Interviewer: The starting design is a 79-residue minibinder against a PAC domain-containing protein from Candidatus Thorarchaeota.

Target: MEESLRDMLKHGRKFERMRTTEPGIFIRKIPQSKNEPTYLAVEINPVDKSGNPINKIGVIIRNRLELDAIRTILSQKKIDEVFQAIERVSQHQLENEKKISE

Starting binder: MSVFEELVKLLEKLFSPEEGGGFYLLMKIVMASFMSEEDKKEFLKEVENIVKENPDDKEMIFFEIQKAFFKYIVKKVNQ

In silico complex, binder last:
Amino acid sequence: MEESLRDMLKHGRKFERMRTTEPGIFIRKIPQSKNEPTYLAVEINPVDKSGNPINKIGVIIRNRLELDAIRTILSQKKIDEVFQAIERVSQHQLENEKKISE
Amino acid sequence: MSVFEELVKLLEKLFSPEEGGGFYLLMKIVMASFMSEEDKKEFLKEVENIVKENPDDKEMIFFEIQKAFFKYIVKKVNQ
């Protein structure tokens, strides 16, 4: 792993994506900007049945601080409440579509 | 039109479901549930500037918007 990361940092193209052994976890090369040299970041991107990323650009996590923060926010009860609300709206839409097609 | 609605409209133009839909949904949840009105106003200005400064570089725009947005996630977690 580490040797592949060093090679990607030296030779990879702008925003190049590298697979890891874990489906949905990728490494991206972040290009140099005015204030930052090039570096590697983690990309979280759901995969299809073939292991290919579903989104053109997933969630880019640049460092440990961001990783810890996203873990904490995702653990909030509020996230569960939002998903419950989405499910209720989706169920209502399905019921309306049944009524129209019946 | 509220700042949240302006942000949603702008982000929908930038993040189609095929291009970054999952992160877009997370952004909407965080903006609605965890960001103050002042934070949303600041984020709106940041997004507008990112688009102006990166014409025709959609990958850089997406990256910079995510970078700016993570500041608000970190801020919330540290409160």
């Amino acid at each position: 792993m580490e040797e592949s990361l060093r090679d990607m940092l030296k030779h990879g193209r702008k925003f190049e994506r590298m697979r890891t052994t874990e489906p949905g976890i990728f490494i991206r090369k972040i290009p140099q900007s005015k204030n930052e040299p090039t570096y590697l970041a983690v990309e979280i991107n759901p995969v299809d049945k073939s292991g290919n990323p579903i989104n053109k650009i997933g969630v880019i996590i640049r460092n440990r601080l961001e990783l810890d923060a996203i873990r904490t926010i995702l653990s909030q009860k509020k996230i569960d409440e939002v998903f419950q609300a989405i499910e209720r709206v989706s169920q209502h839409q399905l019921e309306n579509e049944k009524k129209i097609s019946e | 039109m509220s700042v949240f609605e302006e942000l949603v409209k702008l982000l929908e133009k930038l993040f189609s479901p095929e291009e970054g839909g999952g992160f877009y949904l997370l952004m909407k949840i965080v903006m609605a549930s965890f960001m103050s009105e002042e934070d949303k106003k600041e984020f709106l200005k940041e997004v507008e500037n990112i688009v102006k400064e990166n014409p025709d570089d959609k990958e850089m725009i997406f990256f910079e918007i995510q970078k700016a947005f993570f500041k608000y996630i970190v801020k919330k977690v540290n409160q």

How does it sit?

Designer: Mainly on its second and fourth helices. Binder Phe34 lies against target Ile73, Gln76 and Lys78, while binder Phe63 covers target Phe15, Ile30 and Ile60. Binder Gln66 hydrogen-bonds to the target backbone at Gly58 and Ile60, and binder Phe70, Ile73, Val74 and Val77 line a target helix. All structures and binding outcomes here are computed, not measured.

Interviewer: Is changing binder Glu59 to Asp, Phe70 to Asn and Ile73 to Val enhancing, neutral or detrimental?

Designer: Detrimental, by prediction. Asp59 moves a salt bridge from target Arg28 to Lys56. Asn70 hydrogen-bonds to target Glu66 but leaves target Val59 and Ile70, and Val73 no longer reaches target Ile73. The lost nonpolar contact may outweigh the gains in this combination.

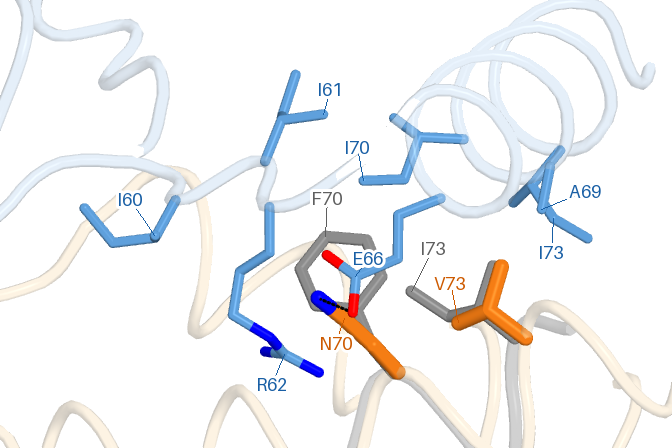
Phe70 to Asn and Ile73 to Val, with old side chains gray, new ones orange, and target residues including Glu66, Ile70 and Ile73 blue. These views use one predicted model apiece and draw its polar contacts as dashes; the discussion ignores those that don't recur across predictions.

Interviewer: Do Ile29 to Leu, Met31 to Leu and Phe70 to Asn push affinity up or down?

Designer: Down, in the model. Leu29 settles against target Ile79 and Val82, while position 31 has no lasting contact either way. Asn70 again trades ring contacts for a hydrogen bond, and binder Ile73 loses target Ile73. No single replacement can be blamed.

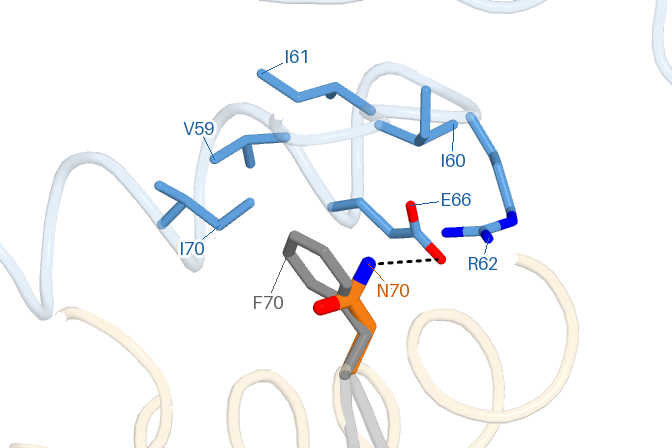
Phe70 to Asn, with target Val59, Glu66 and Ile70.

Interviewer: Thinking about Gly22 to Ala and Ser33 to Ala. Worth it?

Designer: Probably, yes. A gain in binding is predicted, and this becomes the incumbent, the design subsequent variants build on. Both old residues only grazed the target. Ala22 now meets target Pro46 and makes a backbone hydrogen bond to target Asn55, while Ala33 rests on target Lys78. Alanine also favors helices, so either replacement may steady the second helix.

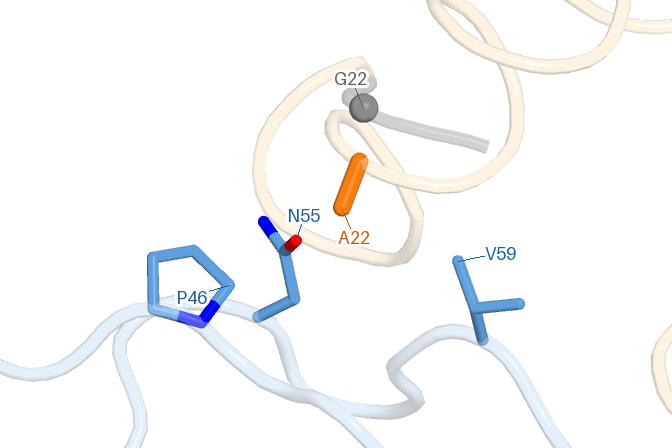
Gly22 to Ala, with target Pro46, Asn55 and Val59.

Interviewer: Where does Phe34 to Gln with Val77 to Asn stand against the incumbent?

Designer: Behind it in predicted binding. Phe34 spans target Ile73, Gln76, Lys78 and Ile79, whereas glutamine keeps only the first. Asn77 adds a hydrogen bond to target Thr72, apparently too little compensation.

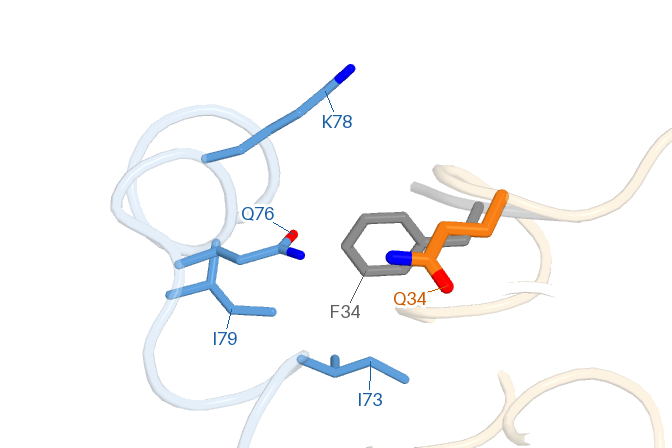
Phe34 to Gln, with target Ile73, Gln76, Lys78 and Ile79.

Interviewer: How would you classify Asp57 to Tyr, Val74 to Trp and Lys76 to Phe?

Designer: Strongly detrimental to modelled affinity. Tyr57 exchanges a salt bridge with target Lys14 for contact with target Phe15. Trp74 reaches only target Leu65, as valine does, and Phe76 adds target Gln76. Binder Leu26 and Phe70 both lose target Val59, suggesting that the bulk disturbs the fit.

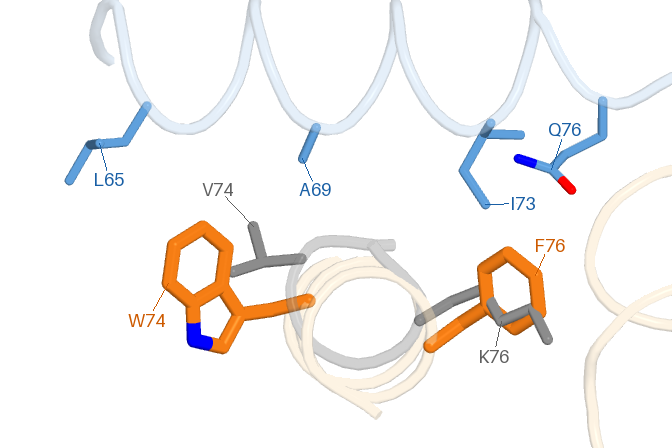
Lys76 to Phe and Val74 to Trp, with target Leu65, Ile73 and Gln76.

Interviewer: Up or down for Ile29 to Met, Asp57 to Glu and Gln66 to Ile?

Designer: Predicted affinity goes down. Met29 engages target Ile79, and Glu57 preserves the salt bridge. Ile66 still touches target Ile60, but its hydrocarbon side chain cannot hydrogen-bond to the target backbone, a plausible cost.

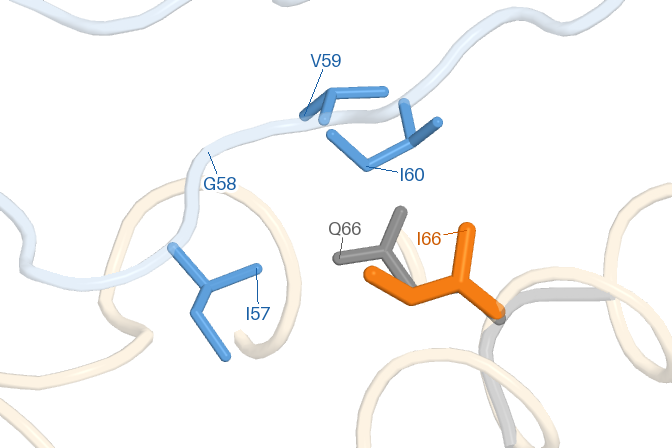
Gln66 to Ile, with target Gly58 and Ile60.

Interviewer: Are Gln66 to Val, Lys67 to Tyr and Val77 to Ile worthwhile?

Designer: Probably not; binding is predicted to fall sharply. The binder cannot be placed reliably, so its new contacts are unknown. Chemically, it gives up the amide that bonds to the target backbone and the charge that pairs with target Glu36.

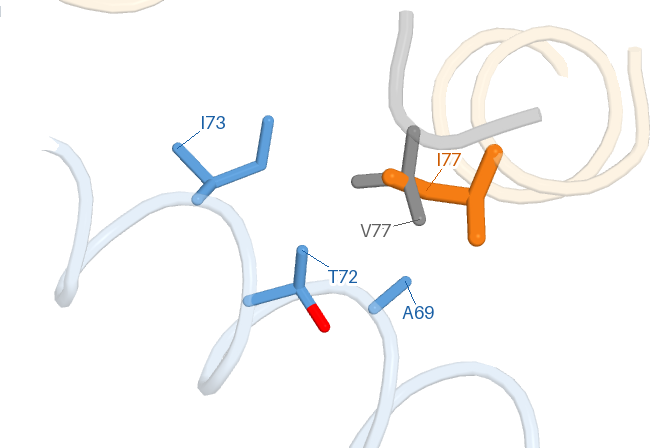
Val77 to Ile, with target Ala69, Thr72 and Ile73.

Interviewer: Where do Ala22 to Tyr, Phe62 to Pro and Gln66 to Tyr leave the binder?

Designer: Behind the incumbent, as computed. Tyr22 keeps target Pro46 but loses the bond to target Asn55. Tyr66 bonds to the target backbone at Gly58 and Val59, rather than Gly58 and Ile60. Pro62 retains target Ile57, though proline may strain the helix.

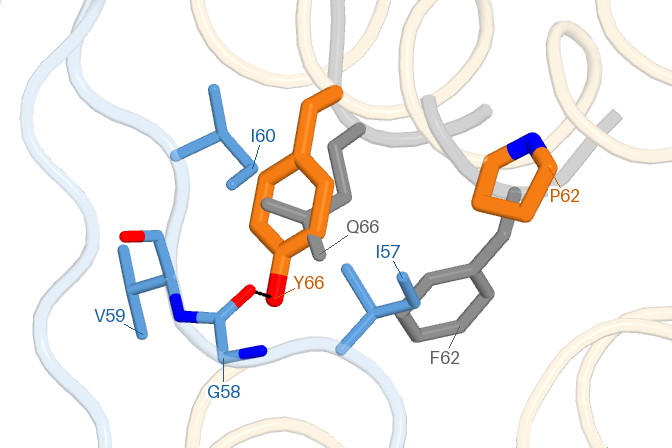
Gln66 to Tyr and Phe62 to Pro, with target Ile57 through Ile60.

Interviewer: Classify Ala33 to Val with Phe70 to His.

Designer: Very detrimental, the prediction says. Val33 stays against target Lys78. His70 bonds to the backbone of target Ile60 but leaves target Val59, and binder Leu26 and Phe34 lose contacts too. Branched valine may unsettle the second helix, though its effect isn't isolated.

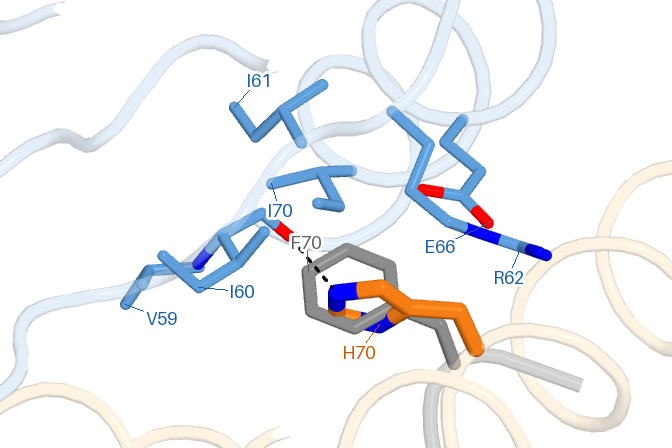
Phe70 to His, with target Val59, Ile60 and Glu66.

Interviewer: Which way do Ala22 to Ile, Phe34 to Trp and Gln66 to Val move affinity?

Designer: Far down, by prediction. No trustworthy arrangement emerges, so contacts cannot explain it. Enlarging two interface residues while removing the Gln66 amide may be more than the fit tolerates.

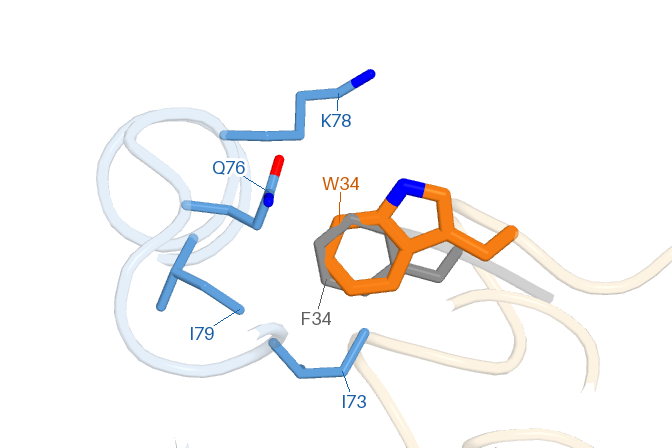
Phe34 to Trp, with target Ile73, Gln76, Lys78 and Ile79.

Interviewer: Gly20 to Phe and Ile29 to Trp: worth making?

Designer: Probably not; weaker binding is expected. Phe20 finds no steady partner, and neighboring binder Glu19 loses its backbone bond to target Ile57. Trp29 reaches target Ile73, Leu74 and Ile79, much more than isoleucine does, but binder Phe34 loses target Lys78 and Ile79, perhaps through crowding.

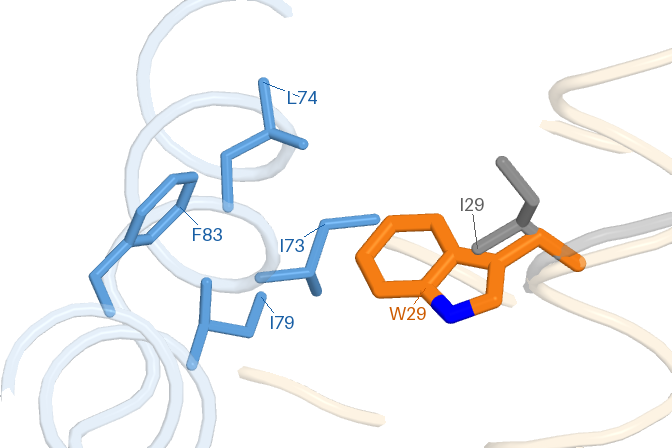
Ile29 to Trp, with target Ile73, Leu74 and Ile79.

Interviewer: How does Ala22 to Val with Glu64 to Lys compare with the incumbent?

Designer: About level in predicted binding, so the incumbent stays. Val22 keeps alanine's contacts and adds target Gly58 and Val59, without evident benefit. Position 64 makes no steady contact with either charge.

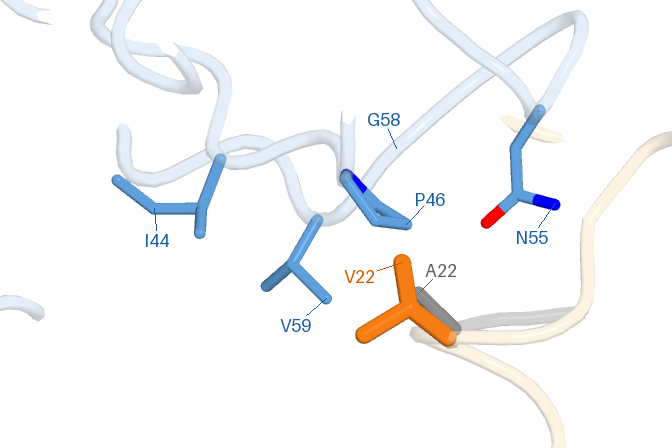
Ala22 to Val, with target Pro46, Asn55, Gly58 and Val59.

Interviewer: Enhancing, neutral or detrimental: Phe34 to Tyr, Lys67 to Glu and Phe70 to Arg?

Designer: Severely detrimental in the model, with no dependable complex to inspect. Glu67 might repel target Glu36, lysine's salt-bridge partner, and Arg70 would bring positive charge near target Arg62, but both ideas are conjecture.

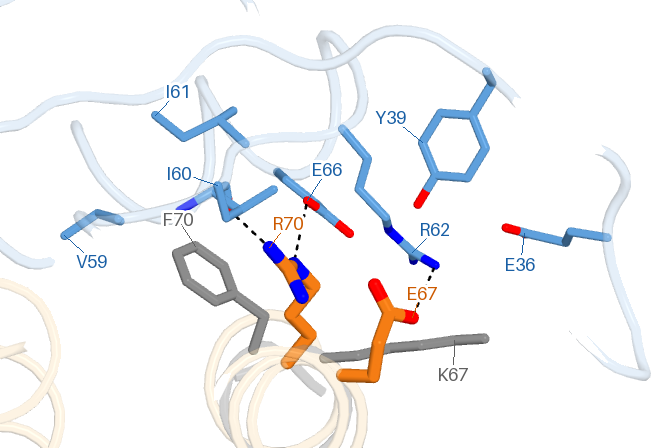
Phe70 to Arg and Lys67 to Glu, with target Glu36, Arg62 and Glu66.

Interviewer: Do Glu59 to Thr and Ile73 to Leu raise or lower affinity?

Designer: Neither, the model suggests, so neither is kept. Thr59 holds target Phe15 but loses target Ile57. Leu73 holds target Ile73 but loses target Ala69 and Ile70. New contacts from binder Phe70, Val74 and Val77 may compensate.

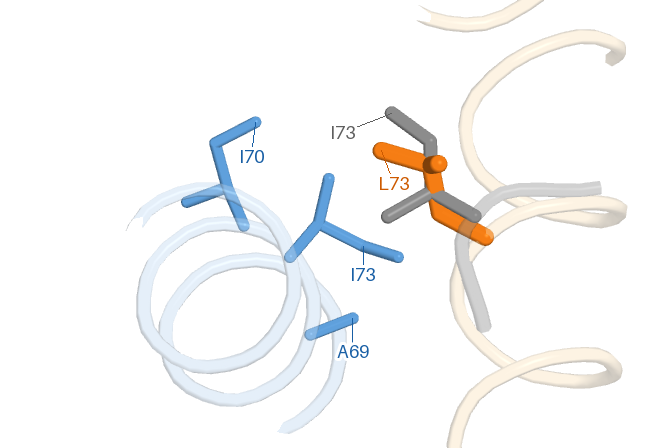
Ile73 to Leu, with target Ala69, Ile70 and Ile73.

Interviewer: Would Ala33 to Thr with Ile73 to Glu pay off?

Designer: Probably not; a large drop in binding is predicted. Glu73 loses target Ala69 and Ile70, and its charge likely suits that nonpolar patch poorly. Thr33 keeps target Lys78, but binder Ala22 and Leu26 lose contacts, so the second helix may contribute too.

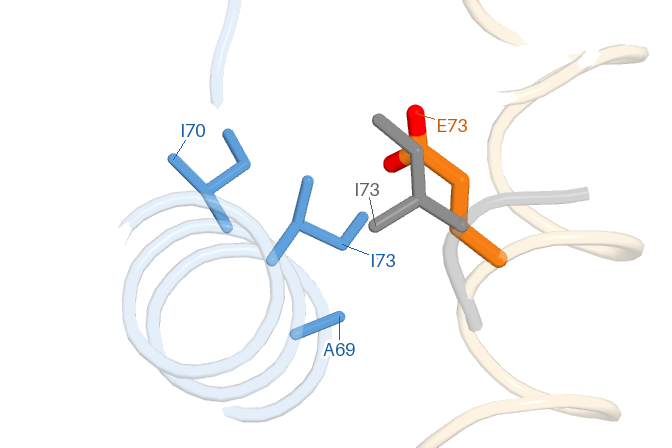
Ile73 to Glu, with target Ala69, Ile70 and Ile73.

Interviewer: Where does the variant with Phe63 to Val, Lys67 to Gln and Phe70 to Ala stand?

Designer: Behind the incumbent, by prediction. Val63 keeps target Ile30 but gives up target Phe15, Ile57 and Ile60. Gln67 swaps the salt bridge for a hydrogen bond to target Tyr39. Ala70 loses target Val59 and has no polar side chain to offer target Glu66. These losses may add up.

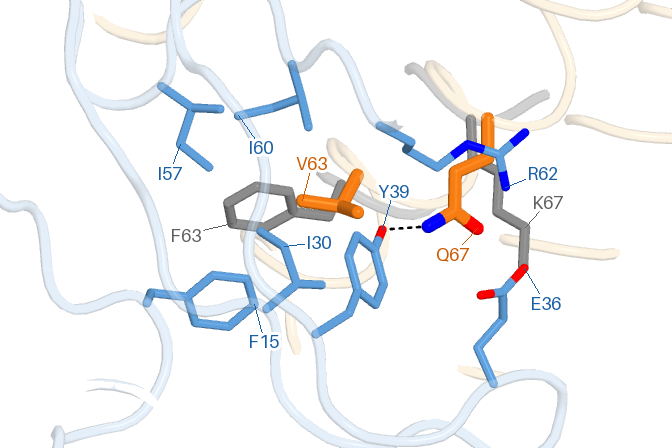
Phe63 to Val and Lys67 to Gln, with target Phe15, Ile30, Glu36 and Tyr39.

Interviewer: What is the effect of Gly20 to Leu with Glu64 to Ser?

Designer: Neutral for computed affinity, so the incumbent remains. Neither position holds the target steadily, before or after. Binder Glu19 again loses its backbone bond to target Ile57, here at no apparent net cost.

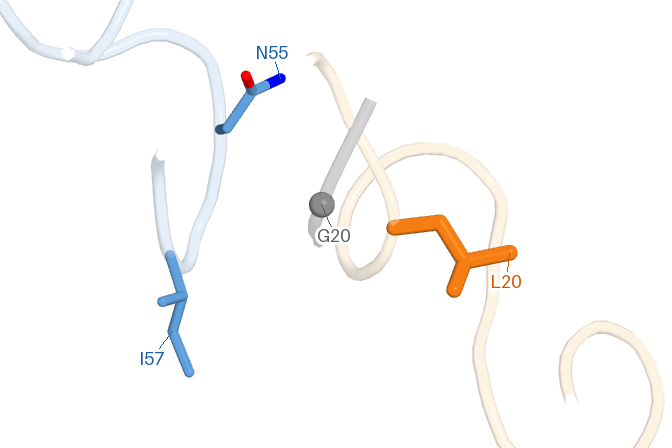
Gly20 to Leu, with target Asn55 and Ile57.

Interviewer: Does affinity rise or fall with Phe70 to Asp and Val74 to Met?

Designer: It is predicted to fall steeply. The placement is too uncertain to show what becomes of the contacts with target Val59, Leu65 and Glu66. Repulsion between binder Asp70 and target Glu66 is one possible cause.

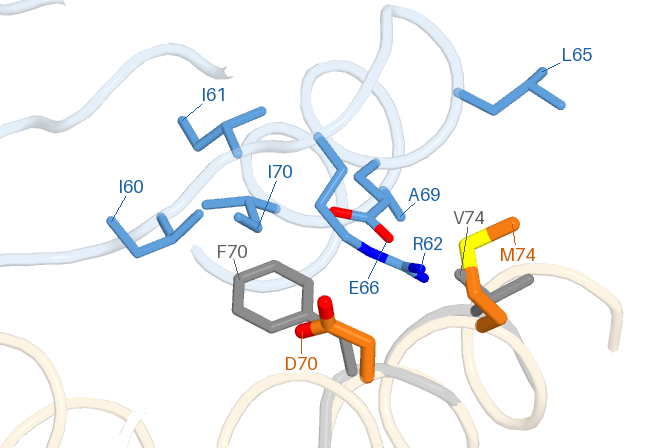
Phe70 to Asp and Val74 to Met, with target Leu65 and Glu66.

Interviewer: Consider Glu59 to Asp, Phe63 to Val and Phe70 to Asn. Worth it?

Designer: Probably, yes. Stronger binding is predicted, and all three are kept. Asp59 retains target Phe15 and Ile57 and adds a salt bridge to target Lys56. Val63 touches only target Ile30, and Asn70 trades target Val59 for a hydrogen bond to target Glu66. Each has appeared in a losing variant, but here binder Lys67 and Ile73 remain alongside both new alanines. That context may matter, though the contacts don't fully explain the reversal.

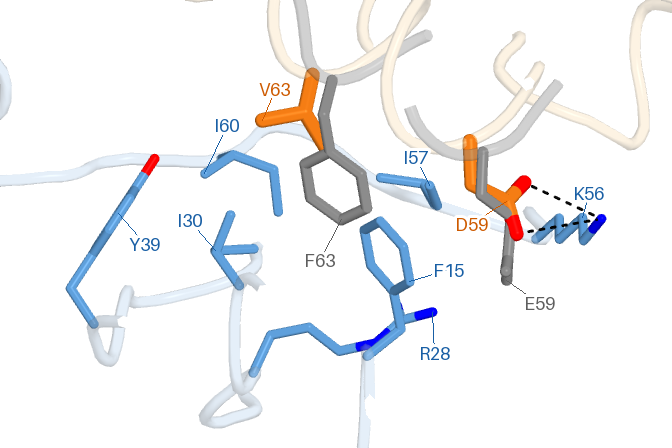
Phe63 to Val and Glu59 to Asp, with target Phe15, Ile30, Lys56 and Ile57.

Interviewer: Which design is best overall?

Designer: That one, with Ala22, Ala33, Asp59, Val63 and Asn70. It is predicted to bind far better than the start, through a confidently modelled interface.

Final binder: MSVFEELVKLLEKLFSPEEGGAFYLLMKIVMAAFMSEEDKKEFLKEVENIVKENPDDKDMIFVEIQKAFNKYIVKKVNQ

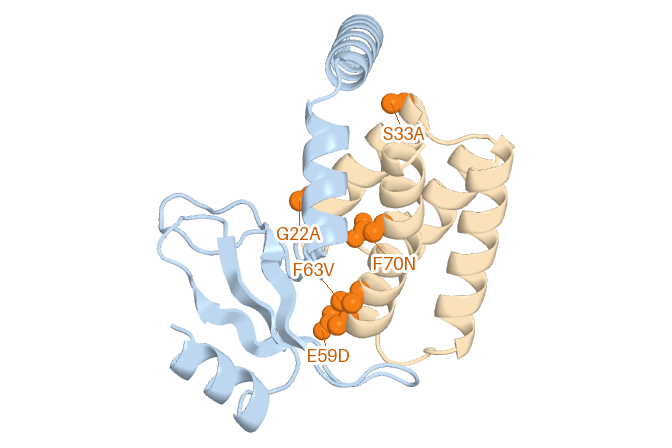
The final complex, with the target pale blue, the binder pale orange, and side chains that differ from the start as orange spheres.

Interviewer: What does this target want from a binder?

Designer: On the binder's second helix, the predictions favor small residues at 22 and 33, with alanine at both and valine tolerated at 22. They also favor Leu26 against target Val59, and Phe34 across the patch from target Ile73 to Ile79.

On the fourth helix, they favor Gln66 for bonding to the target backbone, Lys67 for pairing with target Glu36, and aliphatic side chains along the target helix: isoleucine or leucine at 73, valine at 74 and 77. Asp59, Val63 and Asn70 are favored as a set, with no evidence that any helps alone.

The predictions discourage acidic residues at binder positions 67, 70 and 73, proline within the fourth helix, and added aromatic bulk. Those warnings come from combined replacements, so individual blame stays uncertain. An added contact is best judged by what its neighbors lose.